# Nanobody mutations at the interface with a polyhydroxyalkanoic acid system protein

The target is a polyhydroxyalkanoic acid system protein from Sphingomonadales.

Target sequence: MRIAIPHELTREEVRRRMAGSSDQLKDYVPGGMADVETDWPNEDRMRLSVAAMGQEVTGHVDIEDAQVVFNVTLPPALSFFGPMIEKAIHKGGTKMLDHRSGRVAED

Starting nanobody, numbered sequentially along the chain: EVQLVESGGGLVQPGRSLTLSCAASGSITDDDTFGWYRQAPGKQRELVAAIHGSGTYYADSVKGRFTISRDNAKNSIYLQMNSLRPEDTALYYCARHEFDEYIIVYWGQGTQVTVSS

Computed backbone of the complex, before any changes:
Amino acid sequence: MRIAIPHELTREEVRRRMAGSSDQLKDYVPGGMADVETDWPNEDRMRLSVAAMGQEVTGHVDIEDAQVVFNVTLPPALSFFGPMIEKAIHKGGTKMLDHRSGRVAED
Amino acid sequence: EVQLVESGGGLVQPGRSLTLSCAASGSITDDDTFGWYRQAPGKQRELVAAIHGSGTYYADSVKGRFTISRDNAKNSIYLQMNSLRPEDTALYYCARHEFDEYIIVYWGQGTQVTVSS
């Protein structure tokens, strides 16, 4: 699935917010059932892998001048949740990229 | 504050049926997403069935044998398990999925199902 979220920030500010959000995800394990891995193959792309419940969700996030693009691959077993996951990413990403926040991104 | 309590597990012979129940602590609606998961010894927890609105999902290994349902008036989710096999032996978990700004899964403590001669 592909989700594009507009922003009015600099690429550097987007990068900072995304790095803060990914660090929080790595620390947040309610019930201890998810492993989150992230890396940055370059300064405009963050890759992520979430392993939970016997399933692996992979993807990457591309930073562009005016938008951030989430590319997420769901395993077939999770395809039922696809529309709900898409809405959650759009809502959380829109909040993270809100130029009026001035705060470090939390998601 | 989300609490889920599973019940209905037990020891049964192959070919028999069981109904699992999951009581949720708060109101439930068609917009809520629930799932049943299972974990056998030495294996990863796997999604067995899920329900959201009128939509349902079943893992291939249980299609045609298991049915998930929801009773909003009783704040309960059910898993009807028919034609049970030894391979269905596992600890079964009810789960509530939140899909808002964050994706969060709330788990019950589980109920054991053992299918054995």

All structures and binding effects here are computed, and none is measured.

## CDR1, CDR2 and CDR3 against the target's helical face

Introducing Ala50Thr and Asp100Asn into the binder lowers its predicted affinity. In the starting design, our baseline, Ala50 in CDR2 sits against target Phe80 and Phe81, while Asp100 in CDR3 forms a salt bridge with target Lys91. The variant cannot be placed reliably, so crowding by the branched threonine and loss of the charge pair are only possible causes.

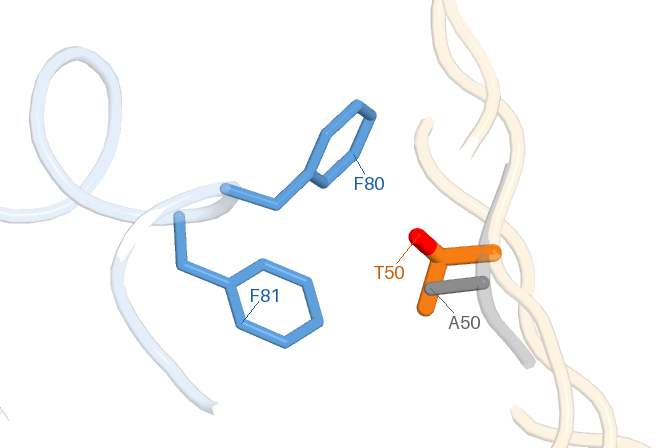
Ala50Thr beside target Phe80 and Phe81, with the old side chain gray, the new one orange and target residues blue. Here and below, any dashes link polar atoms that lie close in one sampled model; the text goes by what most predictions agree on, which may be fewer bonds.

In silico, the Thr33Tyr, Phe99Ile variant improves on the baseline's affinity. In CDR1, Tyr33 keeps threonine's contacts with target Phe81 and Met84 and adds Phe80. In CDR3, Ile99 stays on target Met84 but trades Phe81 and Ile85 for Lys87 and Ala88. The new ring plausibly covers the hydrophobic patch better, though either mutation could drive the gain. Both carry forward.

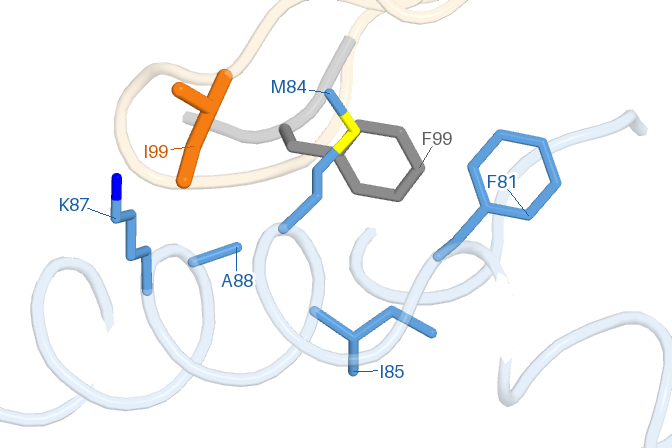
Phe99Ile with target Phe81, Met84, Ile85, Lys87 and Ala88.

## CDR3 between target Tyr28 and the lysines

If Glu98Ala with Tyr102Asn is tested, it should come out about level with the baseline. Binder position 98 only grazes target Met84 either way, and Asn102 meets target Asp27 as tyrosine does. Neither original side chain seems essential, nor does binder Asp100's salt bridge to target Lys91, which disappears here. The baseline stays.

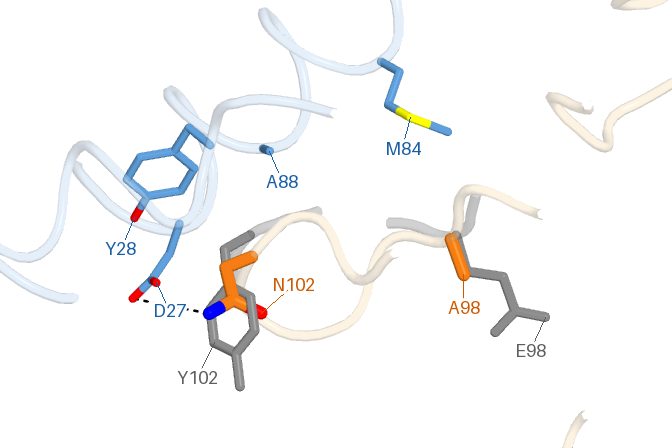
Tyr102Asn and Glu98Ala with target Asp27, Tyr28, Met84 and Ala88.

When Glu101Tyr and Tyr102Ser are applied, binding is predicted to strengthen. Binder position 101 gives up a salt bridge to target Lys95, instead lying against Lys91, Gly92 and Lys95 and making a backbone hydrogen bond to target Tyr28. The small Ser102 touches both Asp27 and Tyr28 on the target. Lysines have long hydrocarbon stems, which may explain why a ring suits this charged spot. Both mutations join the baseline.

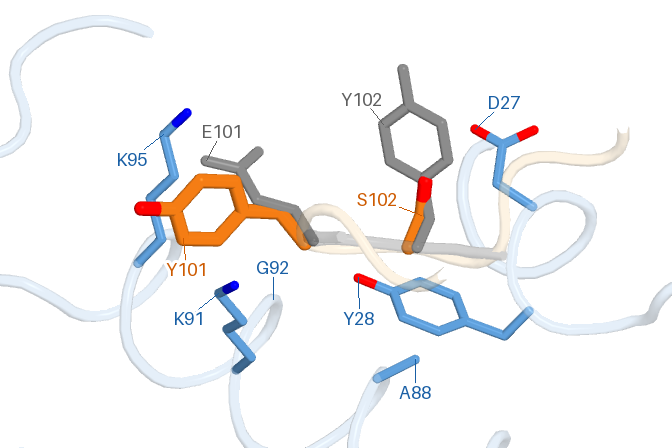
Glu101Tyr and Tyr102Ser with target Asp27, Tyr28, Lys91, Gly92 and Lys95.

The Ile99Phe, Tyr101Glu mutant is expected to bind less tightly than the baseline. This step restores two starting residues. Glu101 regains the salt bridge to target Lys95 but loses the Tyr28 hydrogen bond, and Phe99 exchanges target Met84 for Lys91. The charge pair apparently cannot repay those losses, so Ile99 and Tyr101 stay.

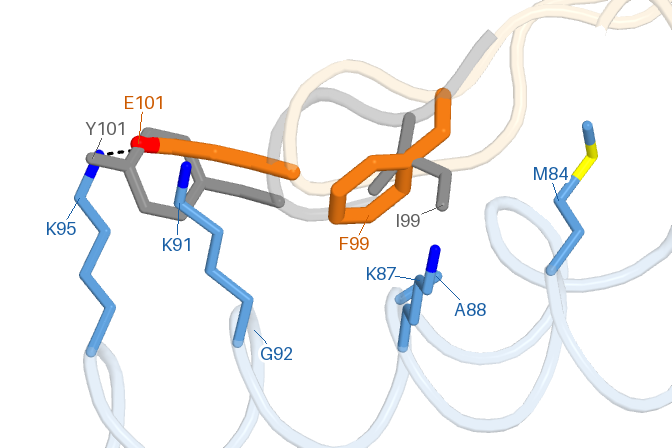
Ile99Phe and Tyr101Glu with target Met84, Lys87, Ala88, Lys91 and Lys95.

With Tyr101Met and Ile103Trp, the complex is predicted to form far less readily. Met101 hardly reaches the target lysines. Trp103 gains target Phe81 but loses isoleucine's contact with Tyr28 and its main-chain hydrogen bond with Asp27. Losing both CDR3 hydrogen bonds to this stretch of the target could explain the large drop. Neither mutation is kept.

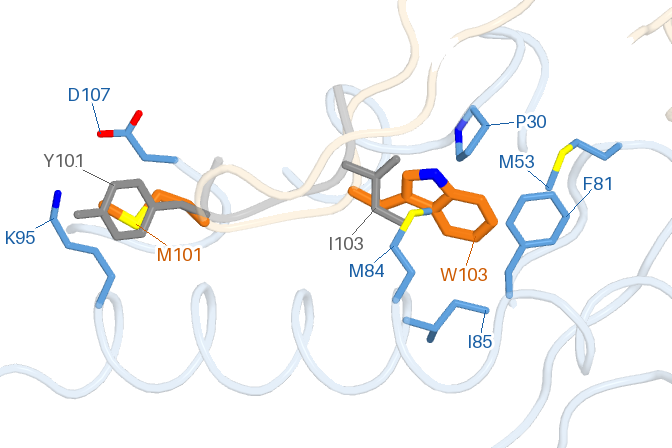
Ile103Trp and Tyr101Met with target Pro30, Phe81, Met84, Ile85 and Lys95.

## Around target Phe80 and Phe81, and the CDR3 tip

Introducing Ile51Met and His97Ile decreases computed affinity, leaving the baseline in place. Binder position 51 in CDR2 only brushes target Phe80 before and after, and Ile97 in CDR3 touches target Phe81 and Met84 just as histidine does. The contacts do not explain this loss.

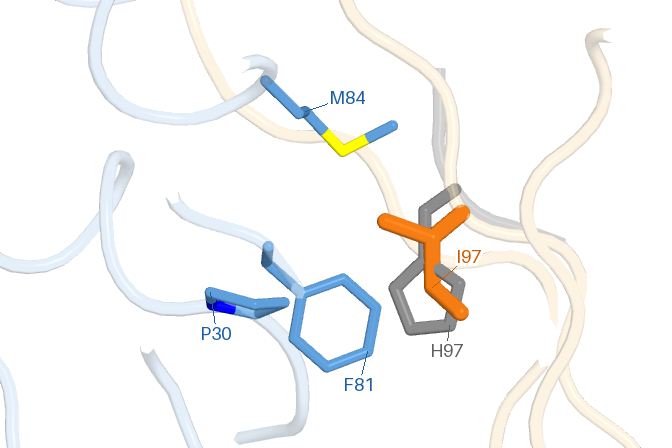
His97Ile with target Pro30, Phe81 and Met84.

In silico, the affinity of the Ile51Trp, Tyr57Phe variant is on par with the baseline. Even tryptophan at binder position 51 scarcely reaches target Phe80. Phe57, also in CDR2, loses target Pro76 but keeps Ala77 and Phe80, suggesting that the tyrosine hydroxyl adds little. The pair is not adopted.

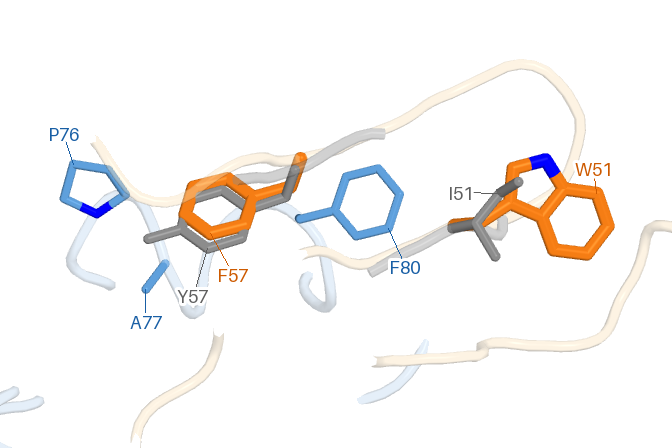
Tyr57Phe and Ile51Trp with target Pro76, Ala77 and Phe80.

If Tyr33Arg with Ser102Ile is tested, it should fall far behind the baseline. Arg33 keeps target Met84 but loses both phenylalanines and brings a positive charge near target Lys87. Ile102 loses target Tyr28. Lost aromatic packing plus charge repulsion is a likely explanation, and both mutations are dropped.

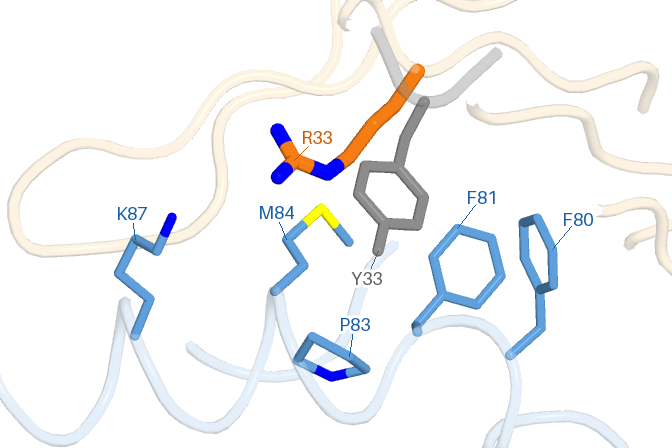
Tyr33Arg with target Phe80, Phe81, Pro83, Met84 and Lys87.

When Ala50Arg and Tyr101Gln are applied, predicted binding weakens sharply, and the baseline stands. No dependable model of the complex emerges. Judging from the old contacts, arginine would force a long, charged chain against target Phe80 and Phe81, while glutamine would remove the ring lying along the target lysines.

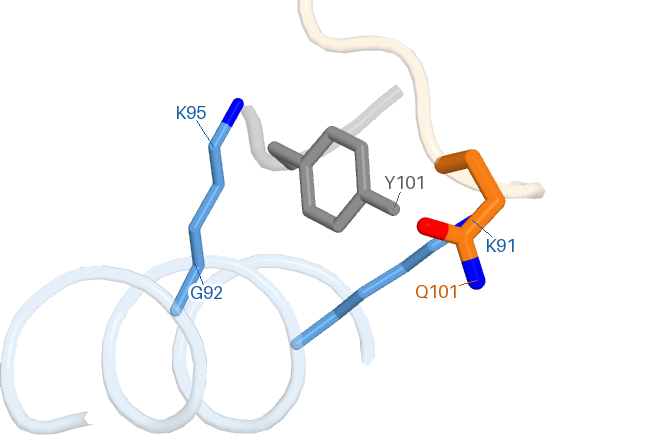
Tyr101Gln, overlaid on the baseline's pose, with target Lys91, Gly92 and Lys95.

The Tyr101Asp, Ser102Tyr mutant is predicted to bind more weakly than the baseline and is set aside. Asp101 forms salt bridges with both target Lys91 and Lys95, but the ring's packing and the hydrogen bond to target Tyr28 are gone. Tyr102 keeps serine's partners. Again, complementary charge seems a poor substitute for tyrosine at binder position 101.

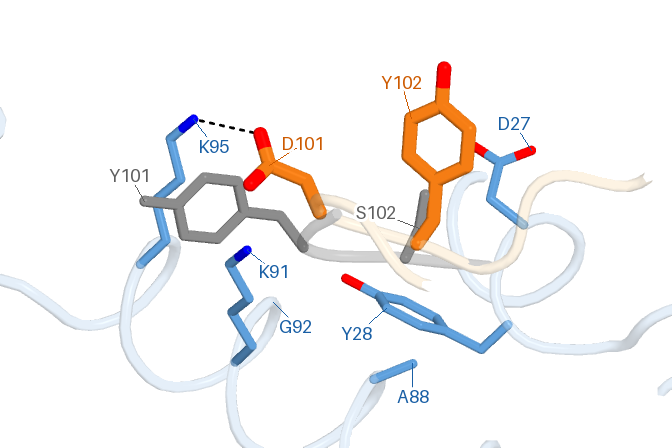
Tyr101Asp and Ser102Tyr with target Asp27, Tyr28, Lys91 and Lys95.

With Ala50Glu and Gly55Val, the modelled complex forms less readily. Glu50 still sits against target Phe80 and Phe81, and Val55 in CDR2 makes fuller contact with Phe80 than glycine does. The cost of stripping water from a carboxylate beside those rings may outweigh any added packing. Neither mutation carries forward.

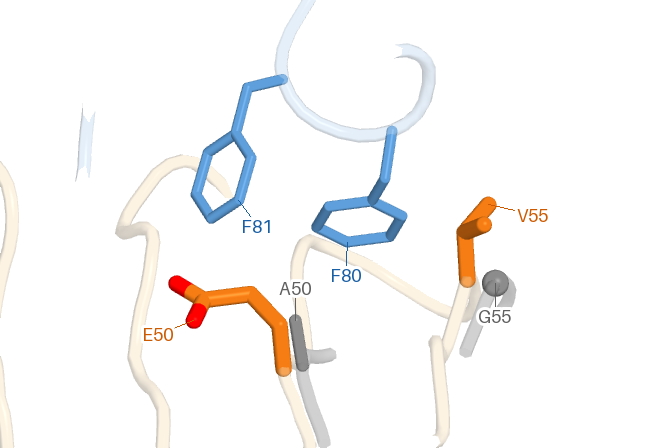
Ala50Glu and Gly55Val with target Phe80 and Phe81.

Introducing Tyr33Lys and Ser102Thr greatly reduces predicted affinity, so the baseline holds. The variant's placement is too uncertain to read contacts from. Lysine, like arginine, probably suits the target's Phe80, Phe81 and Met84 patch poorly, though a branched residue at binder position 102 may also hurt.

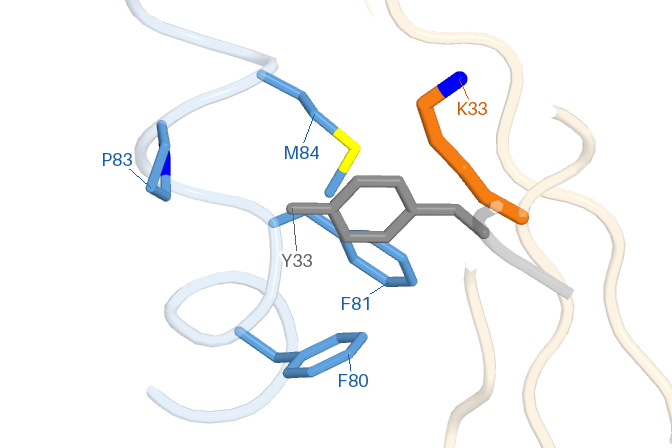
Tyr33Lys with target Phe80, Phe81, Pro83 and Met84.

## The CDR2 rim and the neighboring loops

If Tyr57Ser with Asp100Thr is tested, it should come out ahead of the baseline. Ser57 keeps target Phe80 while releasing Pro76 and Ala77. Asp100 has no stable partner by now, and Thr100 only skims target Lys91. Nearby, binder Ile103 trades target Pro30 for Ala88, and binder Tyr101 loses target Gly92. These shifts offer no clear reason for the gain. Both mutations enter the baseline.

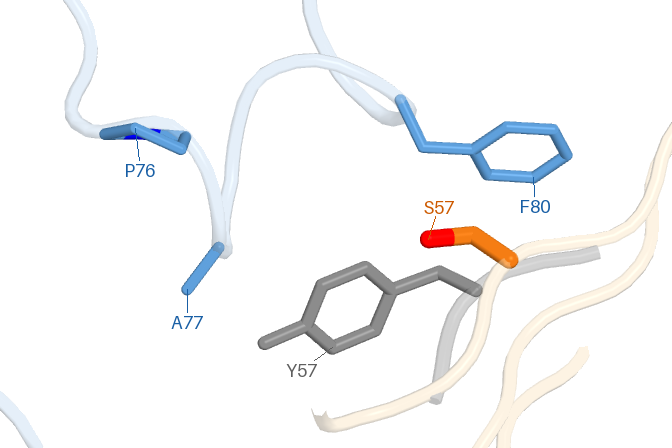
Tyr57Ser with target Pro76, Ala77 and Phe80.

When Tyr33Pro and Ser102Tyr are applied, binding is expected to weaken greatly, and both are discarded. There is no trustworthy pose to inspect. Proline removes the ring covering the target's hydrophobic patch and may distort CDR1, although the bulkier Tyr102 could share the blame.

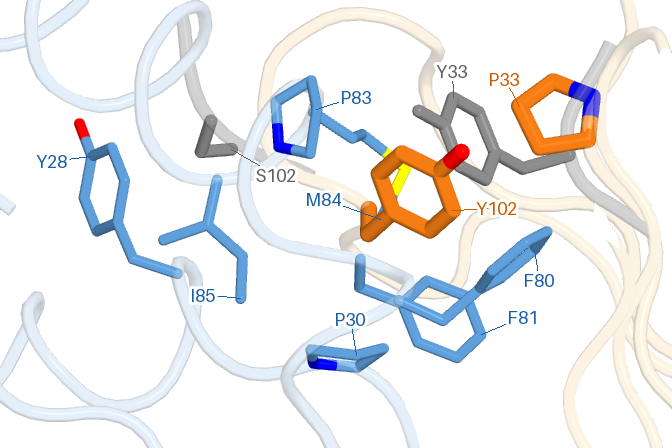
Ser102Tyr and Tyr33Pro, overlaid on the baseline's pose, with target Tyr28, Pro30, Phe80, Phe81 and Met84.

The Ser57Lys, Tyr101His mutant is predicted to bind less tightly than the baseline. Lys57 keeps target Phe80 and adds a hydrogen bond to the backbone of target Pro76, while His101 retains all of tyrosine's partners. The contacts leave the decline unexplained, though a smaller, more polar ring might cover the lysine stems less well. Neither mutation is kept.

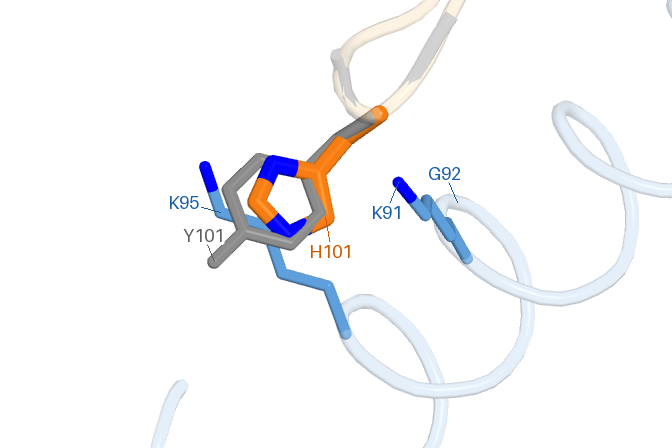
Tyr101His with target Lys91, Gly92 and Lys95.

## The whole interface

The best design carries Thr33Tyr, Tyr57Ser, Phe99Ile, Asp100Thr, Glu101Tyr and Tyr102Ser. Its interface is modelled with confidence, and it is predicted to bind far better than the starting nanobody.

Final sequence: EVQLVESGGGLVQPGRSLTLSCAASGSITDDDYFGWYRQAPGKQRELVAAIHGSGTSYADSVKGRFTISRDNAKNSIYLQMNSLRPEDTALYYCARHEITYSIIVYWGQGTQVTVSS

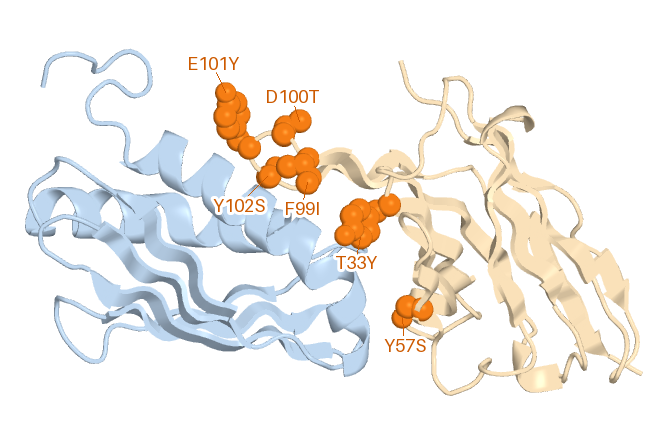
The final complex, with the target pale blue, the binder pale orange and side chains that differ from the start as orange spheres.

Every step changes two residues, so preferences at single positions are inferences. On the target's Phe80, Phe81 and Met84 patch, the predictions favor an aromatic Tyr33 and a small Ala50, surrounded by binder Leu47, His52 and His97. Binder framework residues Tyr37, Gln44 and Trp107 meet the target loops around Gly31, Met53 and Gly54.

In CDR3, they favor aliphatic Ile99 and Ile103 against the target helix, Tyr101 along target Lys91 and Lys95, and a small Ser102, with the backbone hydrogen bonds to target Asp27 and Tyr28 intact. Small, neutral polar residues suffice at binder positions 57 and 100.

The predictions argue against charge or proline at binder position 33, larger or charged residues at 50, tryptophan at 103, and giving up Tyr101 for salt bridges to the target's lysines.